Editing a nanobody against ribonuclease VapC

The target is ribonuclease VapC from unclassified Candidatus Micrarchaeota, possibly a single domain of it: MDYVDANIIIYAFLDEGAKSEACKRLLTDADLVTSSLSLDEVAYKLFKKVSPAFASTALKILLSSPRLAIVPFQHEHFSVFTELVESGIYPRDAVHAATALKSNCKFIYSEDGDFDRLSIPRKTPW

The starting nanobody, numbered sequentially along its chain, is: QVQLVETGGGLVQPGGSLRLSCTASGFTGILWYETWYRQAPGKQRELVAVIVSSEDITNYTDSVRGRFTISRDNTKNMVYLQMNSLKPEDTAVYYCNVDQSKSWGQGTQVTVSS

Predicted structure:
Amino acid sequence: MDYVDANIIIYAFLDEGAKSEACKRLLTDADLVTSSLSLDEVAYKLFKKVSPAFASTALKILLSSPRLAIVPFQHEHFSVFTELVESGIYPRDAVHAATALKSNCKFIYSEDGDFDRLSIPRKTPW
Amino acid sequence: QVQLVETGGGLVQPGGSLRLSCTASGFTGILWYETWYRQAPGKQRELVAVIVSSEDITNYTDSVRGRFTISRDNTKNMVYLQMNSLKPEDTAVYYCNVDQSKSWGQGTQVTVSS
């Protein structure tokens, strides 16, 4: 089970070409974890770039996906989150990192090199 | 490149109906959704309707809800927009898109006037 950050999801919805295709294939074929924070980030981008109706539709797609577990940020994440923030990881990235660590993810799918500081290896779908 | 061709526009009286058609070609990969947009003179292109390709899930901008219906013929790769109870404010060039492709067709003009 692997972690997927918000930008990978956004590429699947908004970008044309090989990068978007790889992201759509990942989201279709893999068992994935993401944070509820990712849904906020995706919704914000789609709301501004396209419309409220499209953002709502995209959220319904994500919430109905049987292969995407959306993990709320809970009490159990706070000790890891606090340690990550103390180490210098930006708090928004630390939410994703803490969620991935507490979910025992094998890989993090992201373009953000800041995740390379974690014990979980980072890769892209492309 | 994706190529998009919109047809079915025309001049119609208020309260009338039109059915728009969209043919998409050159799209490769996994198709998640199709959309209709419109652009009135001097305005930005706005979303009108969306249909999710893998399920019969649709959504609409508020101004057309209950009057417009988006549908798909999977066997022909055709997307339709049935427009009923047309109003002068629906006057615009209508465009379809697939998965937010950066390519756009020429669109089809819809004019609602007495």

All structures here are computed rather than measured, as is every verdict on whether an edit strengthens, weakens or preserves binding.

The first candidate changes the binder's serine 101 to alanine, which is expected to lower affinity sharply. Ser101, in CDR3, hydrogen-bonds to the target's Glu16. Alanine lacks the hydroxyl, and the variant has no reliable docked position, suggesting that this small polar group helps set the loop in place. The starting design remains the incumbent.

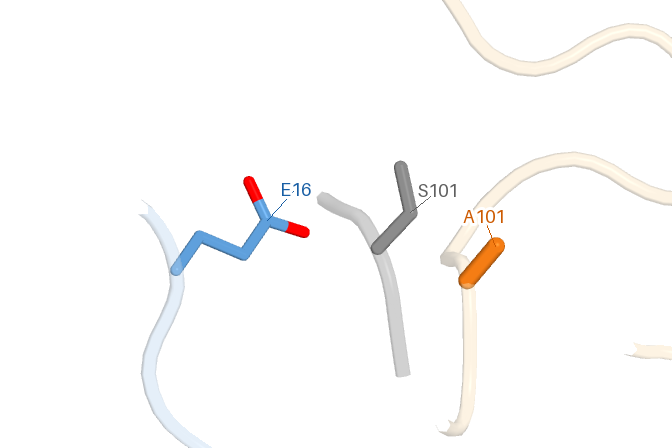
Serine 101 to alanine beside the target's Glu16, with the old side chain gray, the new one orange and target residues blue. In every panel, a dashed line is a polar contact in that particular model; the text counts only contacts that most of the models share.

The next candidate combines tyrosine 33 to aspartate with aspartate 99 to valine. Its predicted binding is judged far worse. In CDR1, Tyr33 rests against the target's Phe13 and Phe54 and hydrogen-bonds to the Phe13 backbone, while Asp99 in CDR3 forms a salt bridge with the target's Lys24. The edits put a charge beside aromatic rings and take one away from a lysine. Either could explain why no convincing complex emerges.

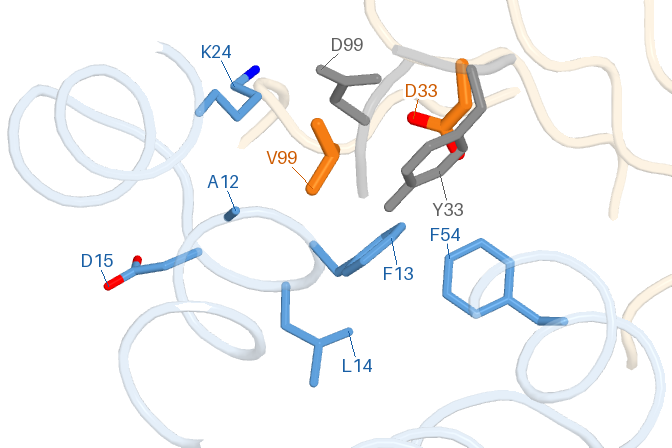
Tyrosine 33 to aspartate and aspartate 99 to valine, overlaid on the earlier pose near the target's Phe13, Lys24 and Phe54.

Changing glutamine 100 to leucine probably leaves the binder holding the target much less tightly, according to the prediction. Gln100, in CDR3, only grazes the target's Phe13, Leu14, Val50 and Phe54. Leucine might seem suited to such oily neighbors, yet the variant finds no dependable placement. Those faint contacts don't explain the loss.

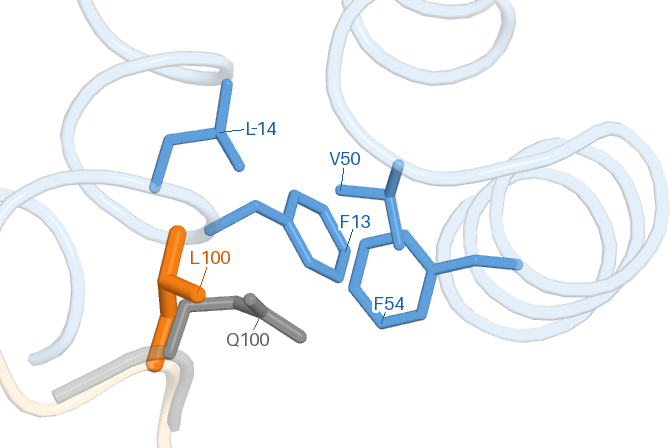
Glutamine 100 to leucine, overlaid on the earlier pose near the target's Phe13, Leu14, Val50 and Phe54.

Together, glycine 29 to arginine and isoleucine 30 to tryptophan are expected to reduce affinity greatly. In CDR1, Gly29 skims the target's Glu21, while Ile30 lies against the target's Arg25 and makes backbone hydrogen bonds to Glu21 and Lys24. The variant cannot be placed with confidence. Larger side chains may crowd a loop whose backbone has to approach closely, though neither edit can be blamed alone.

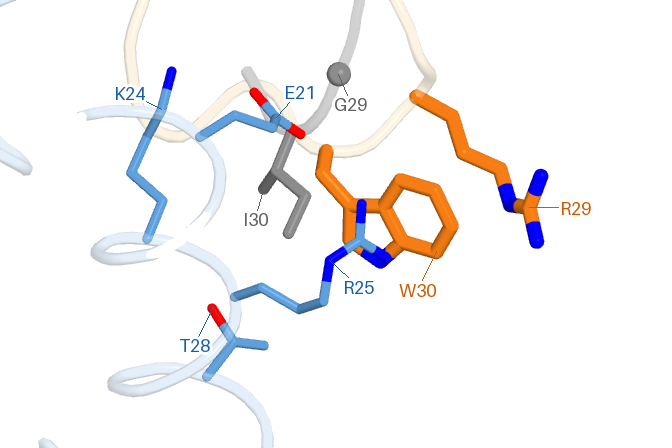
Glycine 29 to arginine and isoleucine 30 to tryptophan near the target's Glu21, Lys24 and Arg25.

The valine 52 to threonine candidate is scored next, and its predicted binding comes out better. Both residues touch the target's Ile61 from CDR2, so the contacts don't account for the gain. Threonine keeps valine's branched shape while swapping a methyl for a hydroxyl, which may suit a spot partly open to water. This candidate becomes the incumbent.

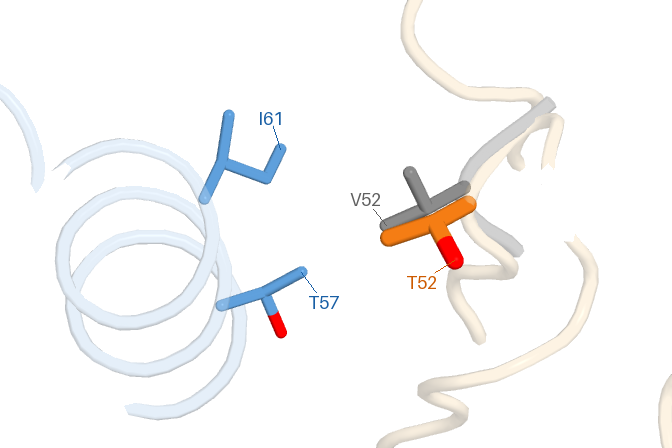
Valine 52 to threonine beside the target's Thr57 and Ile61.

Pairing valine 50 to threonine with lysine 102 to arginine likely leaves modelled binding much weaker. The binder's position 50, in CDR2, meets the target's Thr57 either way. In the incumbent's CDR3, Lys102 forms a salt bridge with the target's Asp15, leans on Glu16 and holds it through a backbone hydrogen bond. Arginine keeps the charge but merely brushes Asp15, and the binder's Gln100 loses the target's Leu14. That hints at a disturbed CDR3, although the threonine may also contribute.

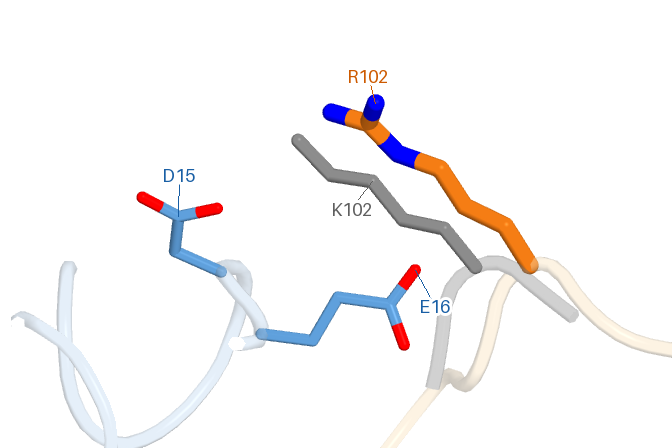
Lysine 102 to arginine beside the target's Asp15 and Glu16.

Tryptophan 32 to glutamate in the binder is expected to cause a large drop in affinity. From CDR1, Trp32 nestles among the target's Ala12, Phe13, Lys24 and Leu27. Glutamate makes no lasting contact, even with that lysine nearby, and the binder's Ile30 loses its backbone bond to Lys24. This patch seems to call for a broad nonpolar surface.

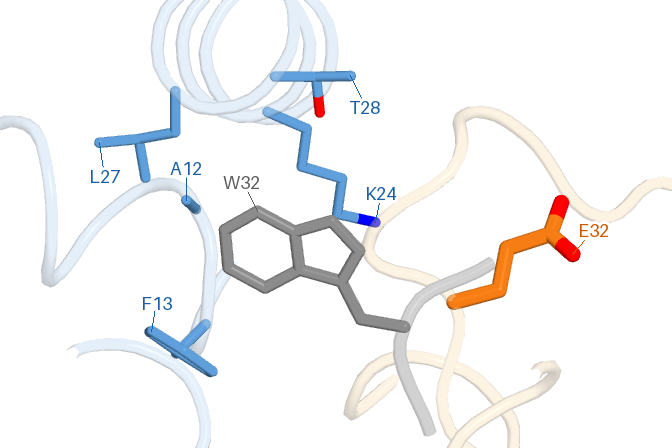
Tryptophan 32 to glutamate among the target's Ala12, Phe13, Lys24 and Leu27.

Measured against the incumbent by computation, asparagine 59 to leucine is judged to bind far worse. Asn59, in CDR2, sits against the target's Ala53 and hydrogen-bonds to its backbone. Leucine is similar in size but cannot make that bond, and no trustworthy complex results. The lost amide or the different shape could be responsible.

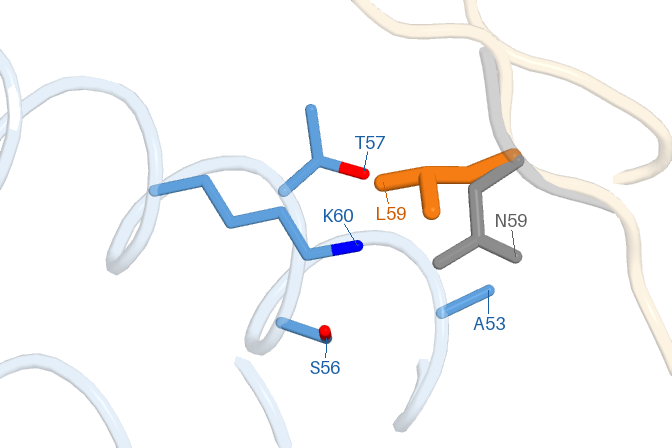
Asparagine 59 to leucine, overlaid on the earlier pose near the target's Ala53, Thr57 and Lys60.

Valine 50 to glutamate, combined with threonine 52 to valine, is predicted to leave the binder gripping much less tightly. These binder positions normally touch the target's Thr57 and Ile61, respectively, but the variant has no well-defined pose. Since the starting design docks with Val52, the likelier culprit is the glutamate, which pushes a charge against a target helix.

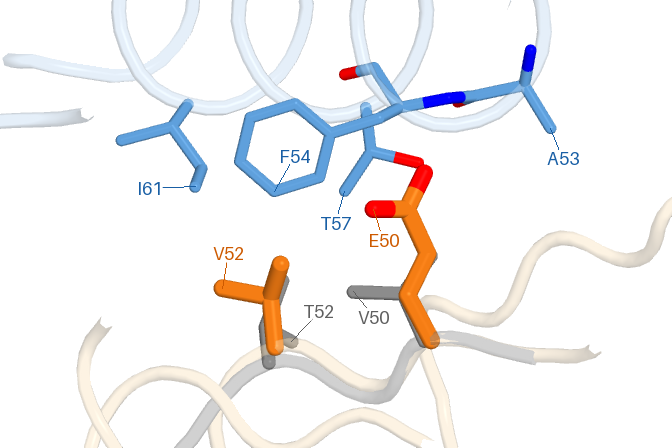
Valine 50 to glutamate and threonine 52 to valine, overlaid on the earlier pose near the target's Phe54, Thr57 and Ile61.

Glutamate 55 to tryptophan is expected to raise affinity. Glu55, in CDR2, has no consistent partner on the target, whereas tryptophan reaches the target's Ile61. The binder's Asn59 also picks up a hydrogen bond to the target's Thr57. Covering more of a hydrophobic side chain with a large ring plausibly explains the gain, and this candidate takes over as incumbent, carrying Thr52 and Trp55.

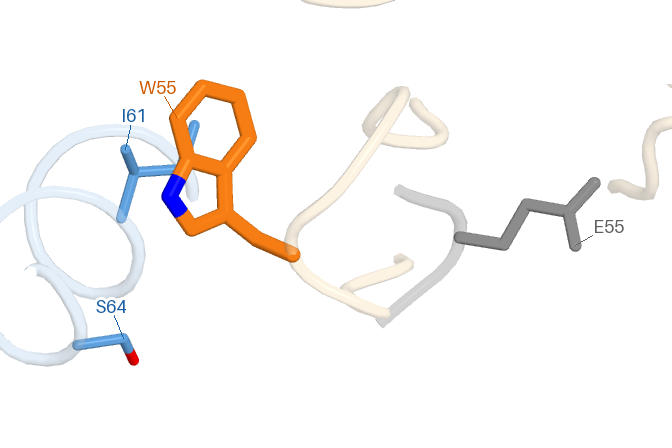
Glutamate 55 to tryptophan near the target's Ile61 and Ser64, with the old binder overlaid on the new pose.

The tryptophan 32 to phenylalanine candidate is judged about equivalent in predicted binding. The smaller ring still meets the target's Ala12, Phe13, Lys24 and Leu27, so either aromatic apparently serves. Elsewhere, the binder's Trp55 gains contact with the target's Leu27 and Ser65, while the binder's Ile30 and Asn59 give up hydrogen bonds to the target's Lys24 and Ala53, respectively. The incumbent stays.

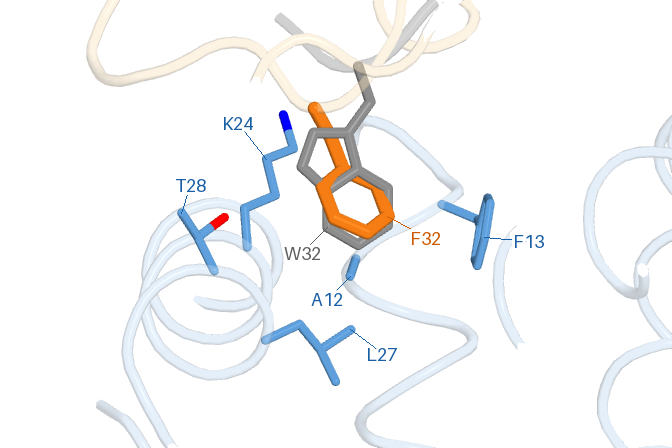
Tryptophan 32 to phenylalanine among the target's Ala12, Phe13, Lys24 and Leu27.

Valine 50 to aspartate probably leaves computed binding far weaker. The incumbent's Val50 presses against the target's Phe54 and Thr57, and with aspartate the prediction settles on no clear arrangement. This time the acidic edit stands alone, which strengthens the inference that a carboxylate is too costly to strip of water here.

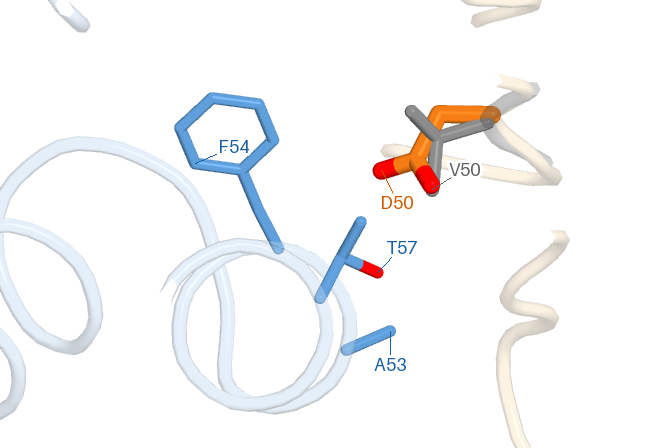
Valine 50 to aspartate, overlaid on the earlier pose near the target's Ala53, Phe54 and Thr57.

Isoleucine 30 to glutamine with asparagine 59 to aspartate is expected to lower affinity substantially. Gln30 keeps the backbone bond to the target's Glu21 but loses isoleucine's contacts with Lys24 and Arg25. Asp59 retains the hydrogen bond to the target's Thr57 and adds a salt bridge with Lys60, but lets go of Ala53. The new charge pair seemingly cannot cover the losses, though the two edits can't be separated.

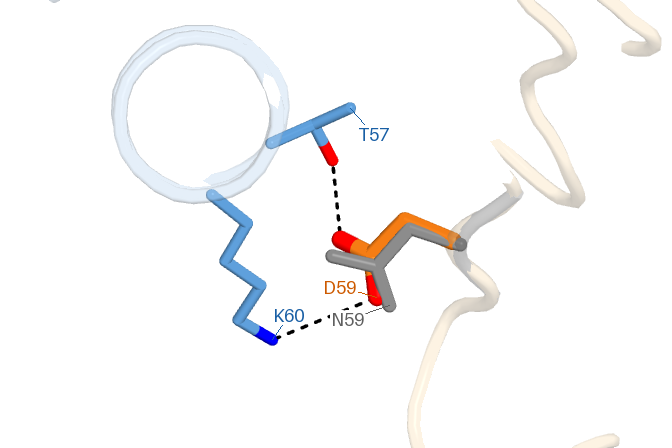
Asparagine 59 to aspartate near the target's Thr57 and Lys60, with the old binder overlaid on the new pose.

For phenylalanine 27 to leucine, predicted binding is judged much the same as the incumbent's. Neither side chain makes sustained contact with the target from this CDR1 position, so a swap between hydrophobic residues presumably matters little. The edit is not kept.

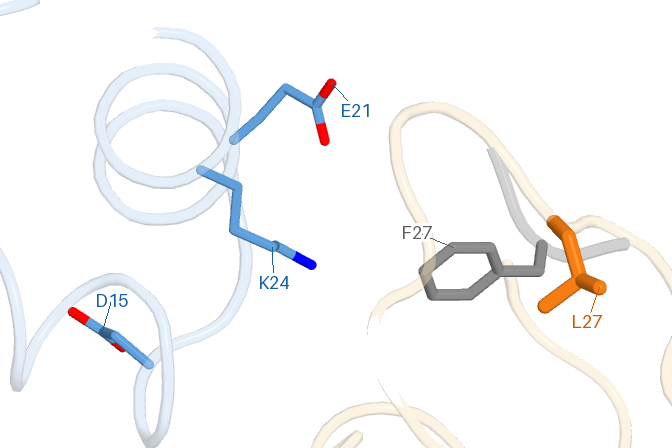
Phenylalanine 27 to leucine, shown with the target's Asp15, Glu21 and Lys24.

Tryptophan 32 to phenylalanine together with isoleucine 57 to phenylalanine is predicted to leave the binder holding on more tightly. Position 32 keeps its partners. In CDR2, Phe57 preserves isoleucine's contacts with the target's Lys60 and Ile61 and extends to Ser64. The binder's Tyr33 now reaches Ile61 and its Trp55 hydrogen-bonds to Ser64, although its Asn59 loses its hydrogen bonds. Because Phe32 alone was neutral, the gain probably comes from Phe57 or from the pairing. Both edits enter the new incumbent.

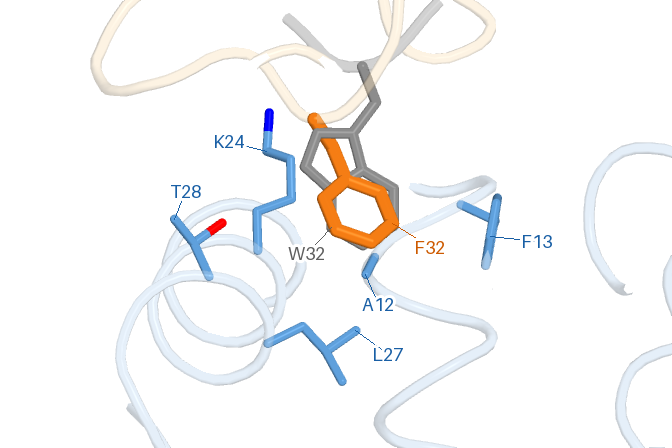
Tryptophan 32 to phenylalanine with the target's Ala12, Phe13, Lys24, Leu27 and Thr28.

Phenylalanine 57 to arginine is expected to reduce affinity steeply. Arginine leaves the target's Lys60 and Ile61, instead bonding to the Ser64 backbone and touching Pro66. The binder's Trp55 loses Ser64 and its Tyr33 loses Ile61, and new contacts with the target's Leu27 and Thr28 don't appear to compensate. A positive charge may fit poorly beside Lys60, where nonpolar isoleucine and phenylalanine both sit comfortably. The incumbent is unchanged.

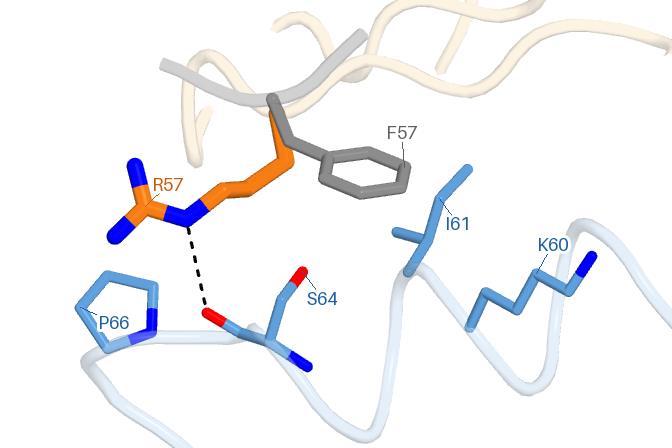
Phenylalanine 57 to arginine near the target's Lys60, Ile61, Ser64 and Pro66.

The best design overall carries Phe32, Thr52, Trp55 and Phe57. It has a confidently modelled interface and is predicted to bind far better than the start.

Its sequence is: QVQLVETGGGLVQPGGSLRLSCTASGFTGILFYETWYRQAPGKQRELVAVITSSWDFTNYTDSVRGRFTISRDNTKNMVYLQMNSLKPEDTAVYYCNVDQSKSWGQGTQVTVSS

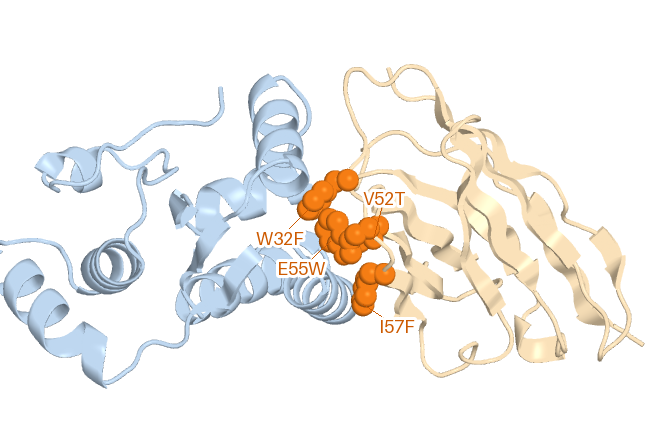
The whole final complex, with the target pale blue, the binder pale orange and side chains that differ from the start as orange spheres.

On this target, the predictions favor aromatic cover over two mostly helical patches. The one around Ala12, Phe13, Lys24 and Leu27 takes tryptophan or phenylalanine at binder position 32. The one around Lys60, Ile61 and Ser64 rewards the binder's Trp55 and Phe57, with Thr52 alongside. The binder's Tyr33 spans the two, touching the target's Phe13, Phe54 and Ile61, while small, nonpolar Val50 and the framework's Leu47 meet the target's Thr57.

The predictions also favor keeping the binder's Ile30, with its backbone bonds to the target's Glu21 and Lys24, along with Asp99 for the Lys24 salt bridge and Lys102 for its backbone bond to Glu16, though these were changed only in pairs. The binder's Gln100, Ser101 and Asn59 are best left alone too, even though the last two show no steady contact in the final model. What the predictions most clearly disfavor is charge where the binder packs closely: acids at positions 32 and 50, and arginine at 57.